Engineer: A histidine sits in a loop between two strands of our target, an HTH gntR-type domain-containing protein from Streptomycetaceae, and an antibody Fv is modelled against it.

The target sequence: MAEYEWQRIARTIEEEIRSGRIPPGGALPGIVRLAEARGVADRTVRRALRDLRERGLIETLPHKGSFVVDPLPSTTAPEADQPSG

The starting Fv: VH: EVQLQESGPSLVKPSQTLSLTCSVTGDSVTRRFWSWIRKFPGNKLEYMGYITFDGDTDYHPSLKSRISITRDTSKNQYYLQLNSVTTEDTATYYCARFQMFYWGQGTSVTVSS VL: DIVLTQSPATLSVTPGDSVSLSCRASQSVYEELHWYQQKSHESPRLLIKYGDTLHSGIPSRFSGSGSGTDFTLSINSVETEDFGMYFCQQLDYWPLTFGGGTKLEIK

This is the structural model for those sequences.
């Protein structure tokens, strides 16, 4: 199945995070810059960042942008939505 | 697995400094951003501010002159200091991990002569 | 500051009724809005995240809808444990703000 644009954006950002190109504690570009650089709408970037937040890879401040968590979590469960037991 | 617990005095006199501690288990205070929130009598909630994994802070504009949020990474704790309190600072104070998915139990603070 | 206006302020219902609670933002917050339940002497409990996504462990009788400025929390067939305060919170603008709450009480 073809992936949606937001899934592609989330996957490519995750690859940059895990490769260390955006290191733990490092800032992502803002939504507008990401949208321009990736050739997608702002809302597509917002959806991708939501996915990364739910998976515990980033934190987002509304007035300062998104930041990579340190250390990176396991890839087995979303950090923001991790169920107990 | 993430747990937060507030501690500190339940009674503070006007003009004094309110100091609260949040003890965190199941996560590191250096990994995420961490918040203080308070609930006033009458069920009004106010987001007071946060501290980042780099130690940067940002505060509600109405509190900027009186508030300080700090941390001690060796104890895995972060702190609220609110100076020059008045009876209007009477509230239940909560610590929470940013995005507010995990909240402490809350600690009730009364500011009274 | 973004003002979140919750209505009604109080909603009196009988267990088994279905209800909707409104949260209106003074400007668009996109999908960056969460719903919390708070019962007496308890911490807030996350119900719905990002306007429409049910939080893990929350009963399916709770649902959320809306985006931008108009958000709705729905409870299908209210149960006795559902009575209490309901708050919305936006996370798109600094400072972060909460709605004034809706009290759900037994009729």
């Amino acid at each position: 199945m073809a992936e949606y644009e937001w899934q592609r954006i989330a996957r490519t950002i995750e690859e940059e995070i895990r490769s260390g190109r955006i290191p733990p504690g490092g800032a992502l570009p803002g939504i507008v810059r990401l949208a321009e650089a990736r050739g997608v709408a702002d809302r597509t970037v917002r959806r991708a960042l939501r996915d990364l937040r739910e998976r515990g890879l980033i934190e987002t401040l509304p007035h300062k942008g998104s930041f990579v968590v340190d250390p990176l979590p396991s890839t087995t469960a979303p950090e923001a939505d991790q169920p107990s037991g | 697995e993430v747990q937060l617990q507030e501690s500190g005095p339940s009674l503070v006199k006007p003009s004094q400094t309110l100091s609260l501690t949040c003890s965190v288990t199941g996560d590191s205070v250096t990994r995420r951003f961490w918040s203080w929130i308070r609930k006033f009598p009458g069920n009004k909630l106010e987001y007071m501010g946060y501290i980042t994994f780099d130690g940067d802070t940002d505060y509600h504009p109405s509190l900027k002159s009186r508030i300080s949020i700090t941390r001690d990474t060796s104890k895995n704790q972060y702190y609220l200091q609110l100076n020059s309190v008045t009876t209007e600072d009477t509230a239940t104070y909560y610590c929470a991990r940013f995005q507010m998915f995990y909240w402490g139990q809350g600690t009730s603070v009364t500011v009274s002569s | 500051d973004i003002v979140l206006t919750q209505s009604p302020a109080t909603l009196s219902v009988t267990p088994g009724d279905s209800v909707s609670l409104s949260c209106r933002a003074s400007q668009s917050v996109y999908e960056e809005l969460h719903w919390y339940q708070q019962k007496s002497h308890e911490s807030p409990r996350l119900l719905i995240k990002y306007g429409d996504t049910l939080h893990s462990g929350i009963p399916s009788r709770f649902s959320g809808s809306g985006s931008g400025t108009d958000f709705t929390l729905s409870i299908n067939s209210v149960e006795t444990e559902d009575f209490g305060m309901y708050f919305c919170q936006q996370l798109d603008y600094w400072p972060l703000t909460f709605g004034g709450g809706t009290k759900l009480e037994i009729k």

What surrounds that histidine?

Analyst: All structures and binding outcomes here come from computation, and none has been measured. Numbering is sequential along each chain, and residues without VH or VL belong to the target. His63 meets VH Tyr50, VH Asp58 and VL Trp94. Nearby, VH Phe33 covers Glu59, Leu61 and Phe67 on the strands, while VL faces helical Arg46, Arg50, Arg53 and Glu54.

Engineer: With that as the reference, what do VH T30A and VL Y50I do?

Analyst: They give a predicted loss. In CDR-L2, VL Tyr50 lies against Arg50 and Glu54 and hydrogen-bonds to Arg53, whereas isoleucine, shorter and lacking a hydroxyl, keeps only Arg50. VH Thr30 merely grazed Asp70, so the tyrosine seems the likelier cost.

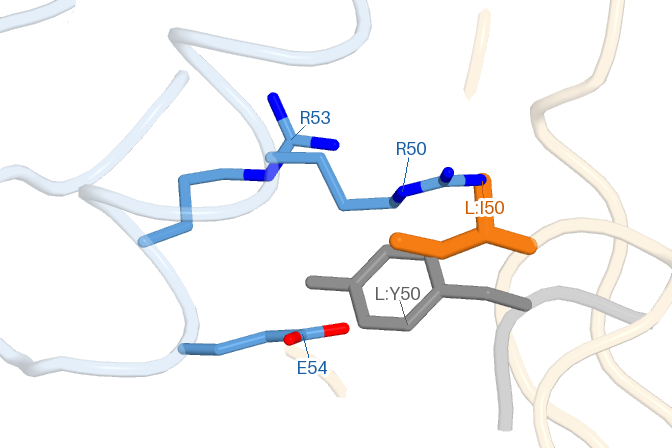
VL Y50I beside Arg50, Arg53 and Glu54, with the old side chain gray, the new one orange and target residues blue. Throughout, dashed lines are the polar contacts of just the one model drawn; the text follows the consensus of the predictions, so the two can differ.

Engineer: And VH T52R with VL Y30T?

Analyst: That is computed to be unfavorable. VH Arg52 in CDR-H2 only skims Gly25, Leu61 and Phe67. In CDR-L1, threonine gives up the tyrosine's contact with Arg46, whose salt bridge passes from VL Asp92 to VL Glu31.

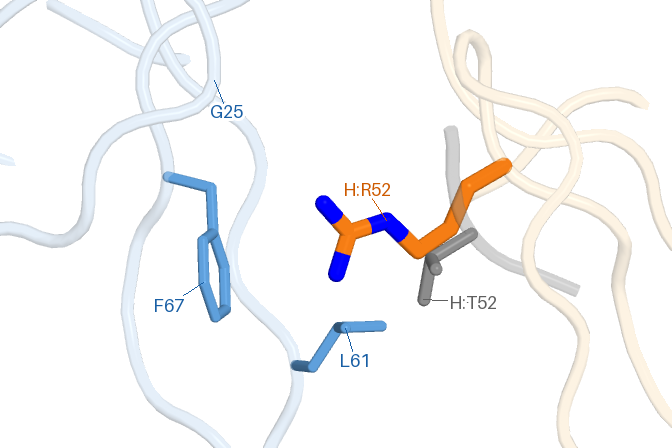
VH T52R near Gly25, Leu61 and Phe67.

Engineer: What about VH F98Y and VH F101Y, in CDR-H3?

Analyst: A predicted gain, and this becomes the reference. VH Tyr98 stays against Leu61 and adds a hydrogen bond to the Thr60 backbone. VH Tyr101 bonds to Glu54 and touches Asp81, where phenylalanine had no stable partner. VL Tyr50 also bonds to Glu54. The added hydroxyls plausibly satisfy polar groups without sacrificing ring contact.

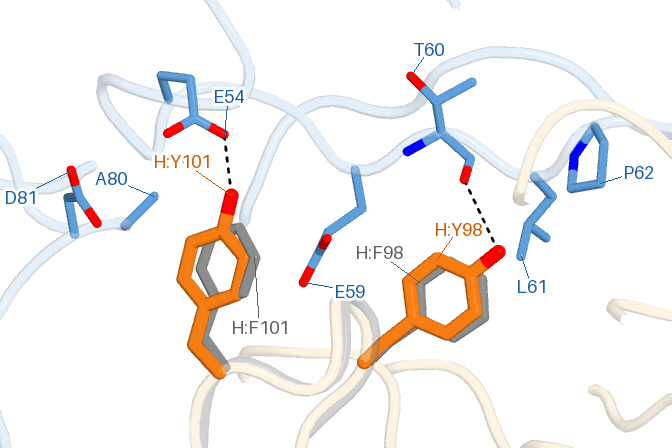
VH F98Y and F101Y with Glu54, Thr60, Leu61 and Asp81.

Engineer: How do VH F33H and VH Q99K fare?

Analyst: The predicted loss is large. In CDR-H1, histidine keeps Leu61 but loses Glu59 and Phe67, perhaps being too small and polar for this patch. VH Lys99, like the glutamine, only brushes Arg53 and Glu59, forming no salt bridge.

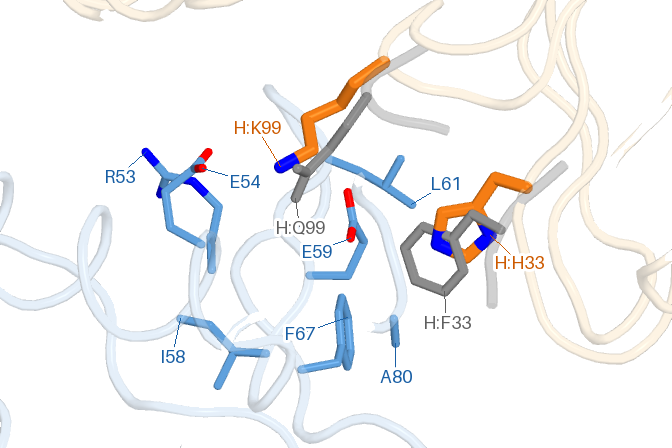
VH F33H and Q99K with Arg53, Glu59, Leu61 and Phe67.

Engineer: Suppose we take VH Y101F and VL Y30D?

Analyst: The pair is computed to be unfavorable. Without the VH Tyr101 hydroxyl, its Glu54 bond and Asp81 contact disappear, as does the VL Tyr50 bond to Glu54. VL Asp30 replaces ring contact with salt bridges to Arg43 and Arg46, but charge pairs, costly to strip of water, apparently do not compensate.

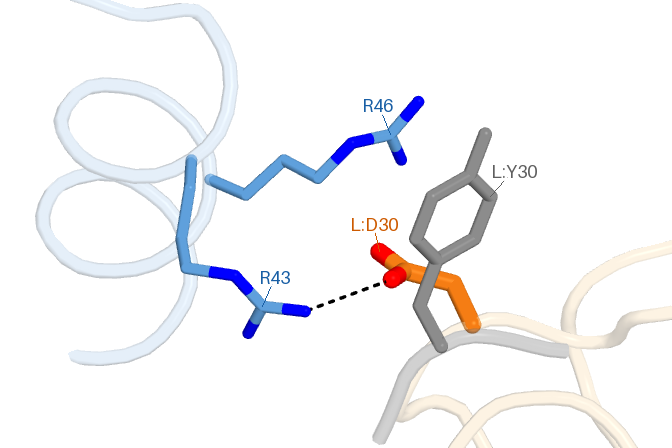
VL Y30D facing Arg43 and Arg46.

Engineer: What happens with VH Y50W and VH D58Q, in CDR-H2?

Analyst: A large predicted loss. Both original residues hydrogen-bond to His63, and VH Tyr50 also rests against it and Leu61. The variant cannot be placed reliably, so its contacts are unknown. Tryptophan's bulk or the missing carboxylate could be responsible.

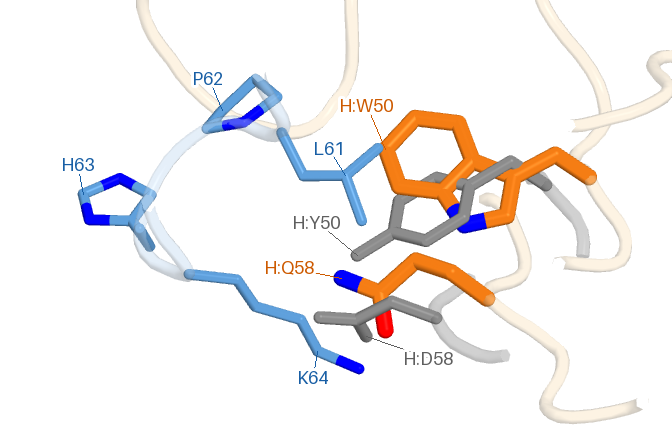
VH Y50W and D58Q around Leu61, Pro62, His63 and Lys64.

Engineer: And VH R32G with VH Y98N?

Analyst: This round is computed to be unfavorable. Glycine removes a CDR-H1 salt bridge to Glu59, and asparagine holds neither Thr60 nor Leu61. The Fv shifts and VH Arg97 picks up Glu59, but both smaller residues probably leave the strand less well covered.

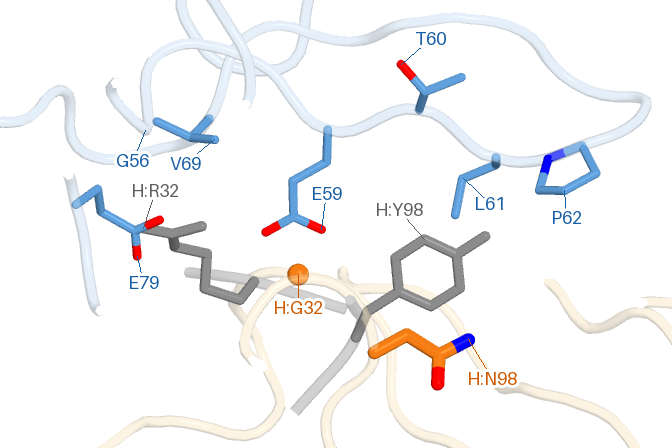
VH R32G and Y98N near Glu59, Thr60 and Leu61.

Engineer: Where do VL Y30H and VL Y93S lead?

Analyst: To a predicted gain, so both enter the reference. VL His30 still lays a ring against Arg46, and VL Ser93 in CDR-L3 grazes Pro62 as tyrosine did. VH Arg32 gains a salt bridge to Glu79 while VL Asp92 loses one to Arg46. These contacts do not clearly explain the improvement.

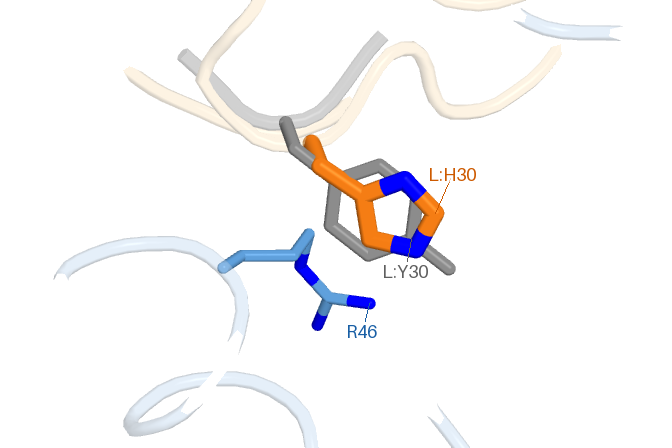
VL Y30H beside Arg46.

Engineer: What of VL H30S and VL H55N?

Analyst: They bring a predicted loss. Serine lets go of Arg46, as threonine did, suggesting that small side chains fall short there. Asparagine in CDR-L2 gives up only a faint contact with Asp81. VH Arg31 also loses a salt bridge to Glu79.

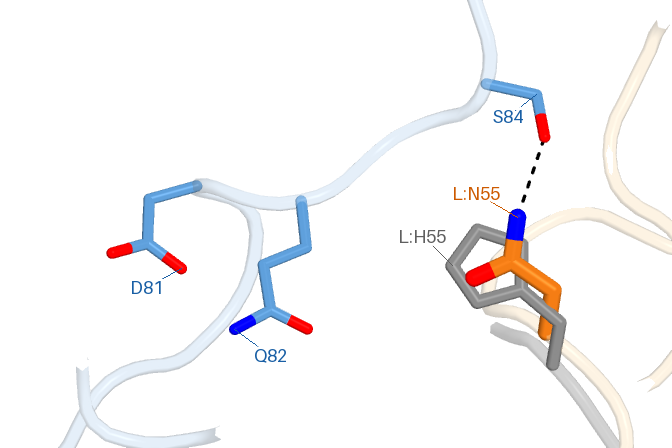
VL H55N near Asp81, Gln82 and Ser84.

Engineer: How about VH F33Y and VH Q99F?

Analyst: Those are computed to be strongly unfavorable. VH Tyr33 keeps touching Glu59 and Leu61 but loses Phe67 and the backbone hydrogen bond to Glu59. VH Phe99 trades glutamine's bond to Glu59 for contact with Arg53. Either bulkier residue might disturb the fit along the strand.

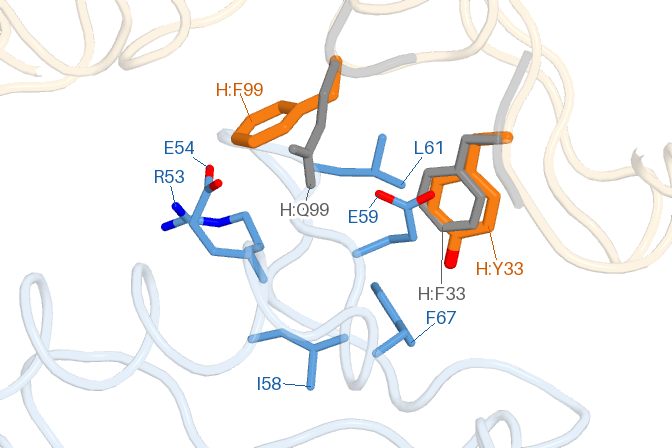
VH F33Y and Q99F with Arg53, Glu59, Leu61 and Phe67.

Engineer: And VH Y102K with VL Y50Q?

Analyst: The result is a large predicted loss. VL Gln50 retains Arg50 but abandons Glu54, as does VH Tyr101, and VH Phe33 loses its backbone bond. VH residue 102 in CDR-H3 is peripheral either way, so the loosening around Glu54 looks more relevant.

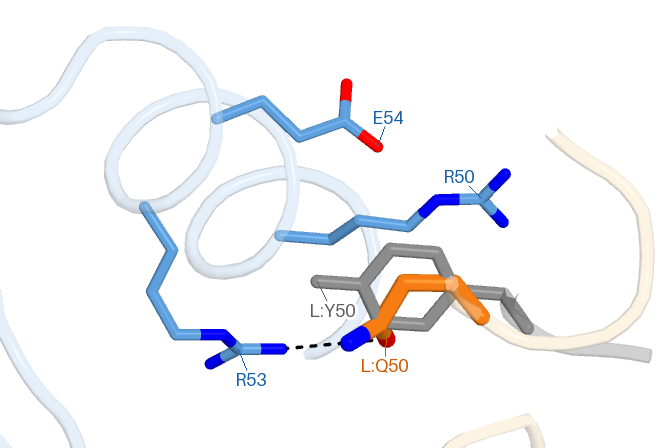
VL Y50Q beside Arg50, Arg53 and Glu54.

Engineer: What do VH D54E and VL Y50H give?

Analyst: A predicted loss. VL His50 preserves the contacts with Arg50 and Glu54, hydrogen bond included, and VH Glu54 in CDR-H2 skims Gly25 as aspartate did. The VH Phe33 backbone bond to Glu59 disappears, but the local contacts offer little explanation.

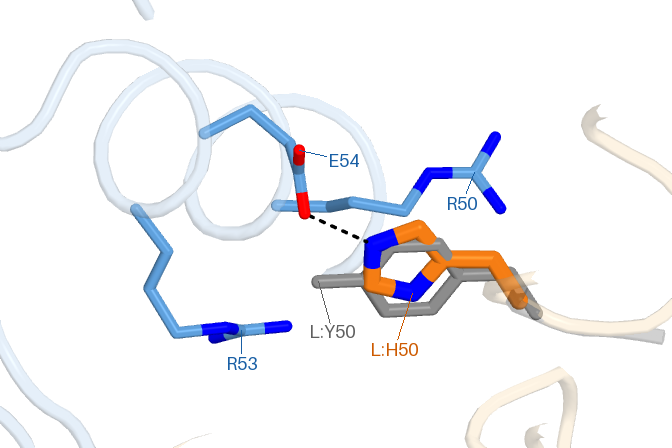
VL Y50H with Arg50, Arg53 and Glu54.

Engineer: How do VH Q99N and VL L91S compare?

Analyst: They are computed to be favorable and join the reference. The shorter VH Asn99 drops the Glu59 hydrogen bond, and VL Ser91 in CDR-L3 brushes Pro62 as leucine did. VH Tyr102 gains contact with Gln82. Smaller side chains may ease the fit, though the contacts do not establish that.

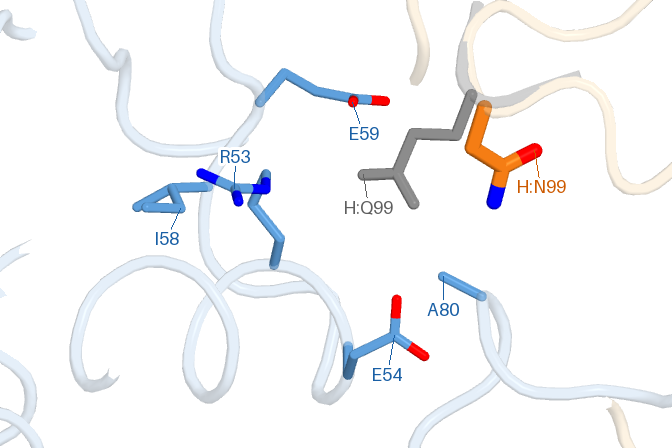
VH Q99N near Arg53, Glu54 and Glu59.

Engineer: What about VH Y101S with VL Y50Q?

Analyst: That is a predicted loss. Both tyrosines' hydrogen bonds to Glu54 vanish, along with its salt bridge to framework VL Lys49. The Fv shifts and forms new polar contacts with Arg46, Arg50 and Lys64. Serine has a hydroxyl, but presumably lacks the reach.

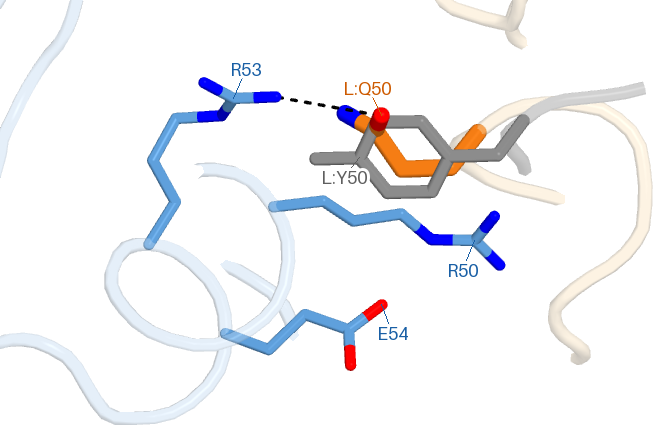
VL Y50Q opposite Arg50, Arg53 and Glu54.

Engineer: And VL Y50Q with VL T53W?

Analyst: The combination is computed to be strongly unfavorable. VL Gln50 bonds to Arg50 instead of Arg53 and Glu54. Neighboring VL Trp53 covers Arg50 and Glu54 but forfeits threonine's hydrogen bond to Arg50. Bulk seems a poor replacement for those bonds.

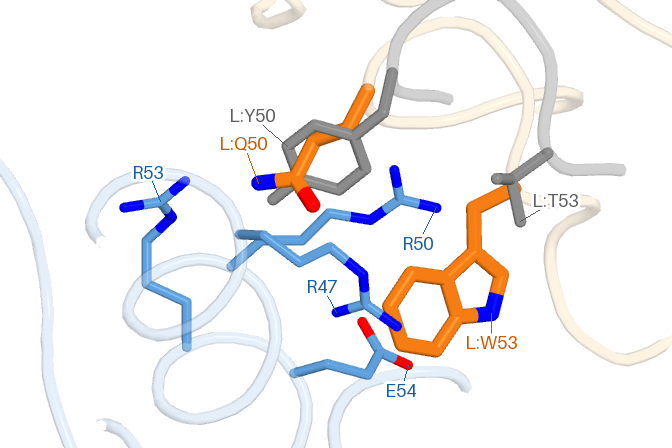
VL Y50Q and T53W with Arg47, Arg50, Arg53 and Glu54.

Engineer: Which design comes out best overall?

Analyst: The one carrying VH F98Y, Q99N and F101Y with VL Y30H, L91S and Y93S. Its interface is confidently modelled, with a large predicted gain over the start.

Its sequence: VH: EVQLQESGPSLVKPSQTLSLTCSVTGDSVTRRFWSWIRKFPGNKLEYMGYITFDGDTDYHPSLKSRISITRDTSKNQYYLQLNSVTTEDTATYYCARYNMYYWGQGTSVTVSS VL: DIVLTQSPATLSVTPGDSVSLSCRASQSVHEELHWYQQKSHESPRLLIKYGDTLHSGIPSRFSGSGSGTDFTLSINSVETEDFGMYFCQQSDSWPLTFGGGTKLEIK

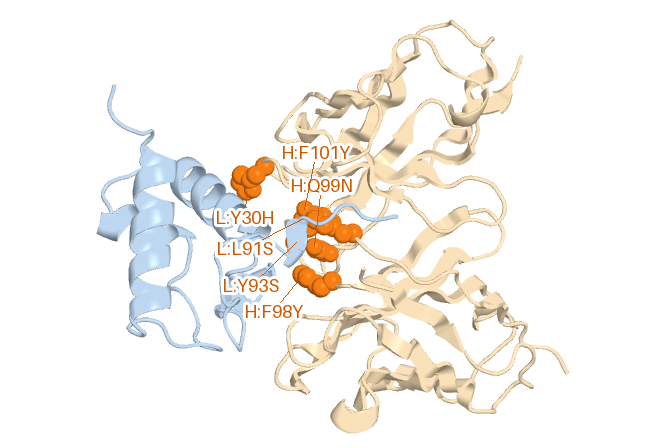
The final complex, with the target pale blue, the Fv pale orange and side chains differing from the start as orange spheres.

Engineer: So what does this target want from a binder?

Analyst: Substitutions came in pairs, so individual preferences are inferences. Along the strands, the predictions favor phenylalanine at VH 33 over Leu61, tyrosine at VH 98 reaching the Thr60 backbone, and arginine at VH 32 near Glu59 and Glu79. At His63, they favor keeping the hydrogen-bonding VH Tyr50 and VH Asp58.

On the helix, they favor tyrosines at VH 101 and VL 50 bonding to Glu54, VL Thr53 bonding to Arg50, and a ring such as histidine at VL 30 against Arg46. Compact polar residues suit VH 99, VL 91 and VL 93. They disfavor replacing the contacting tyrosines, putting lysine or phenylalanine at VH 99, and giving up ring contacts or hydrogen bonds for extra salt bridges.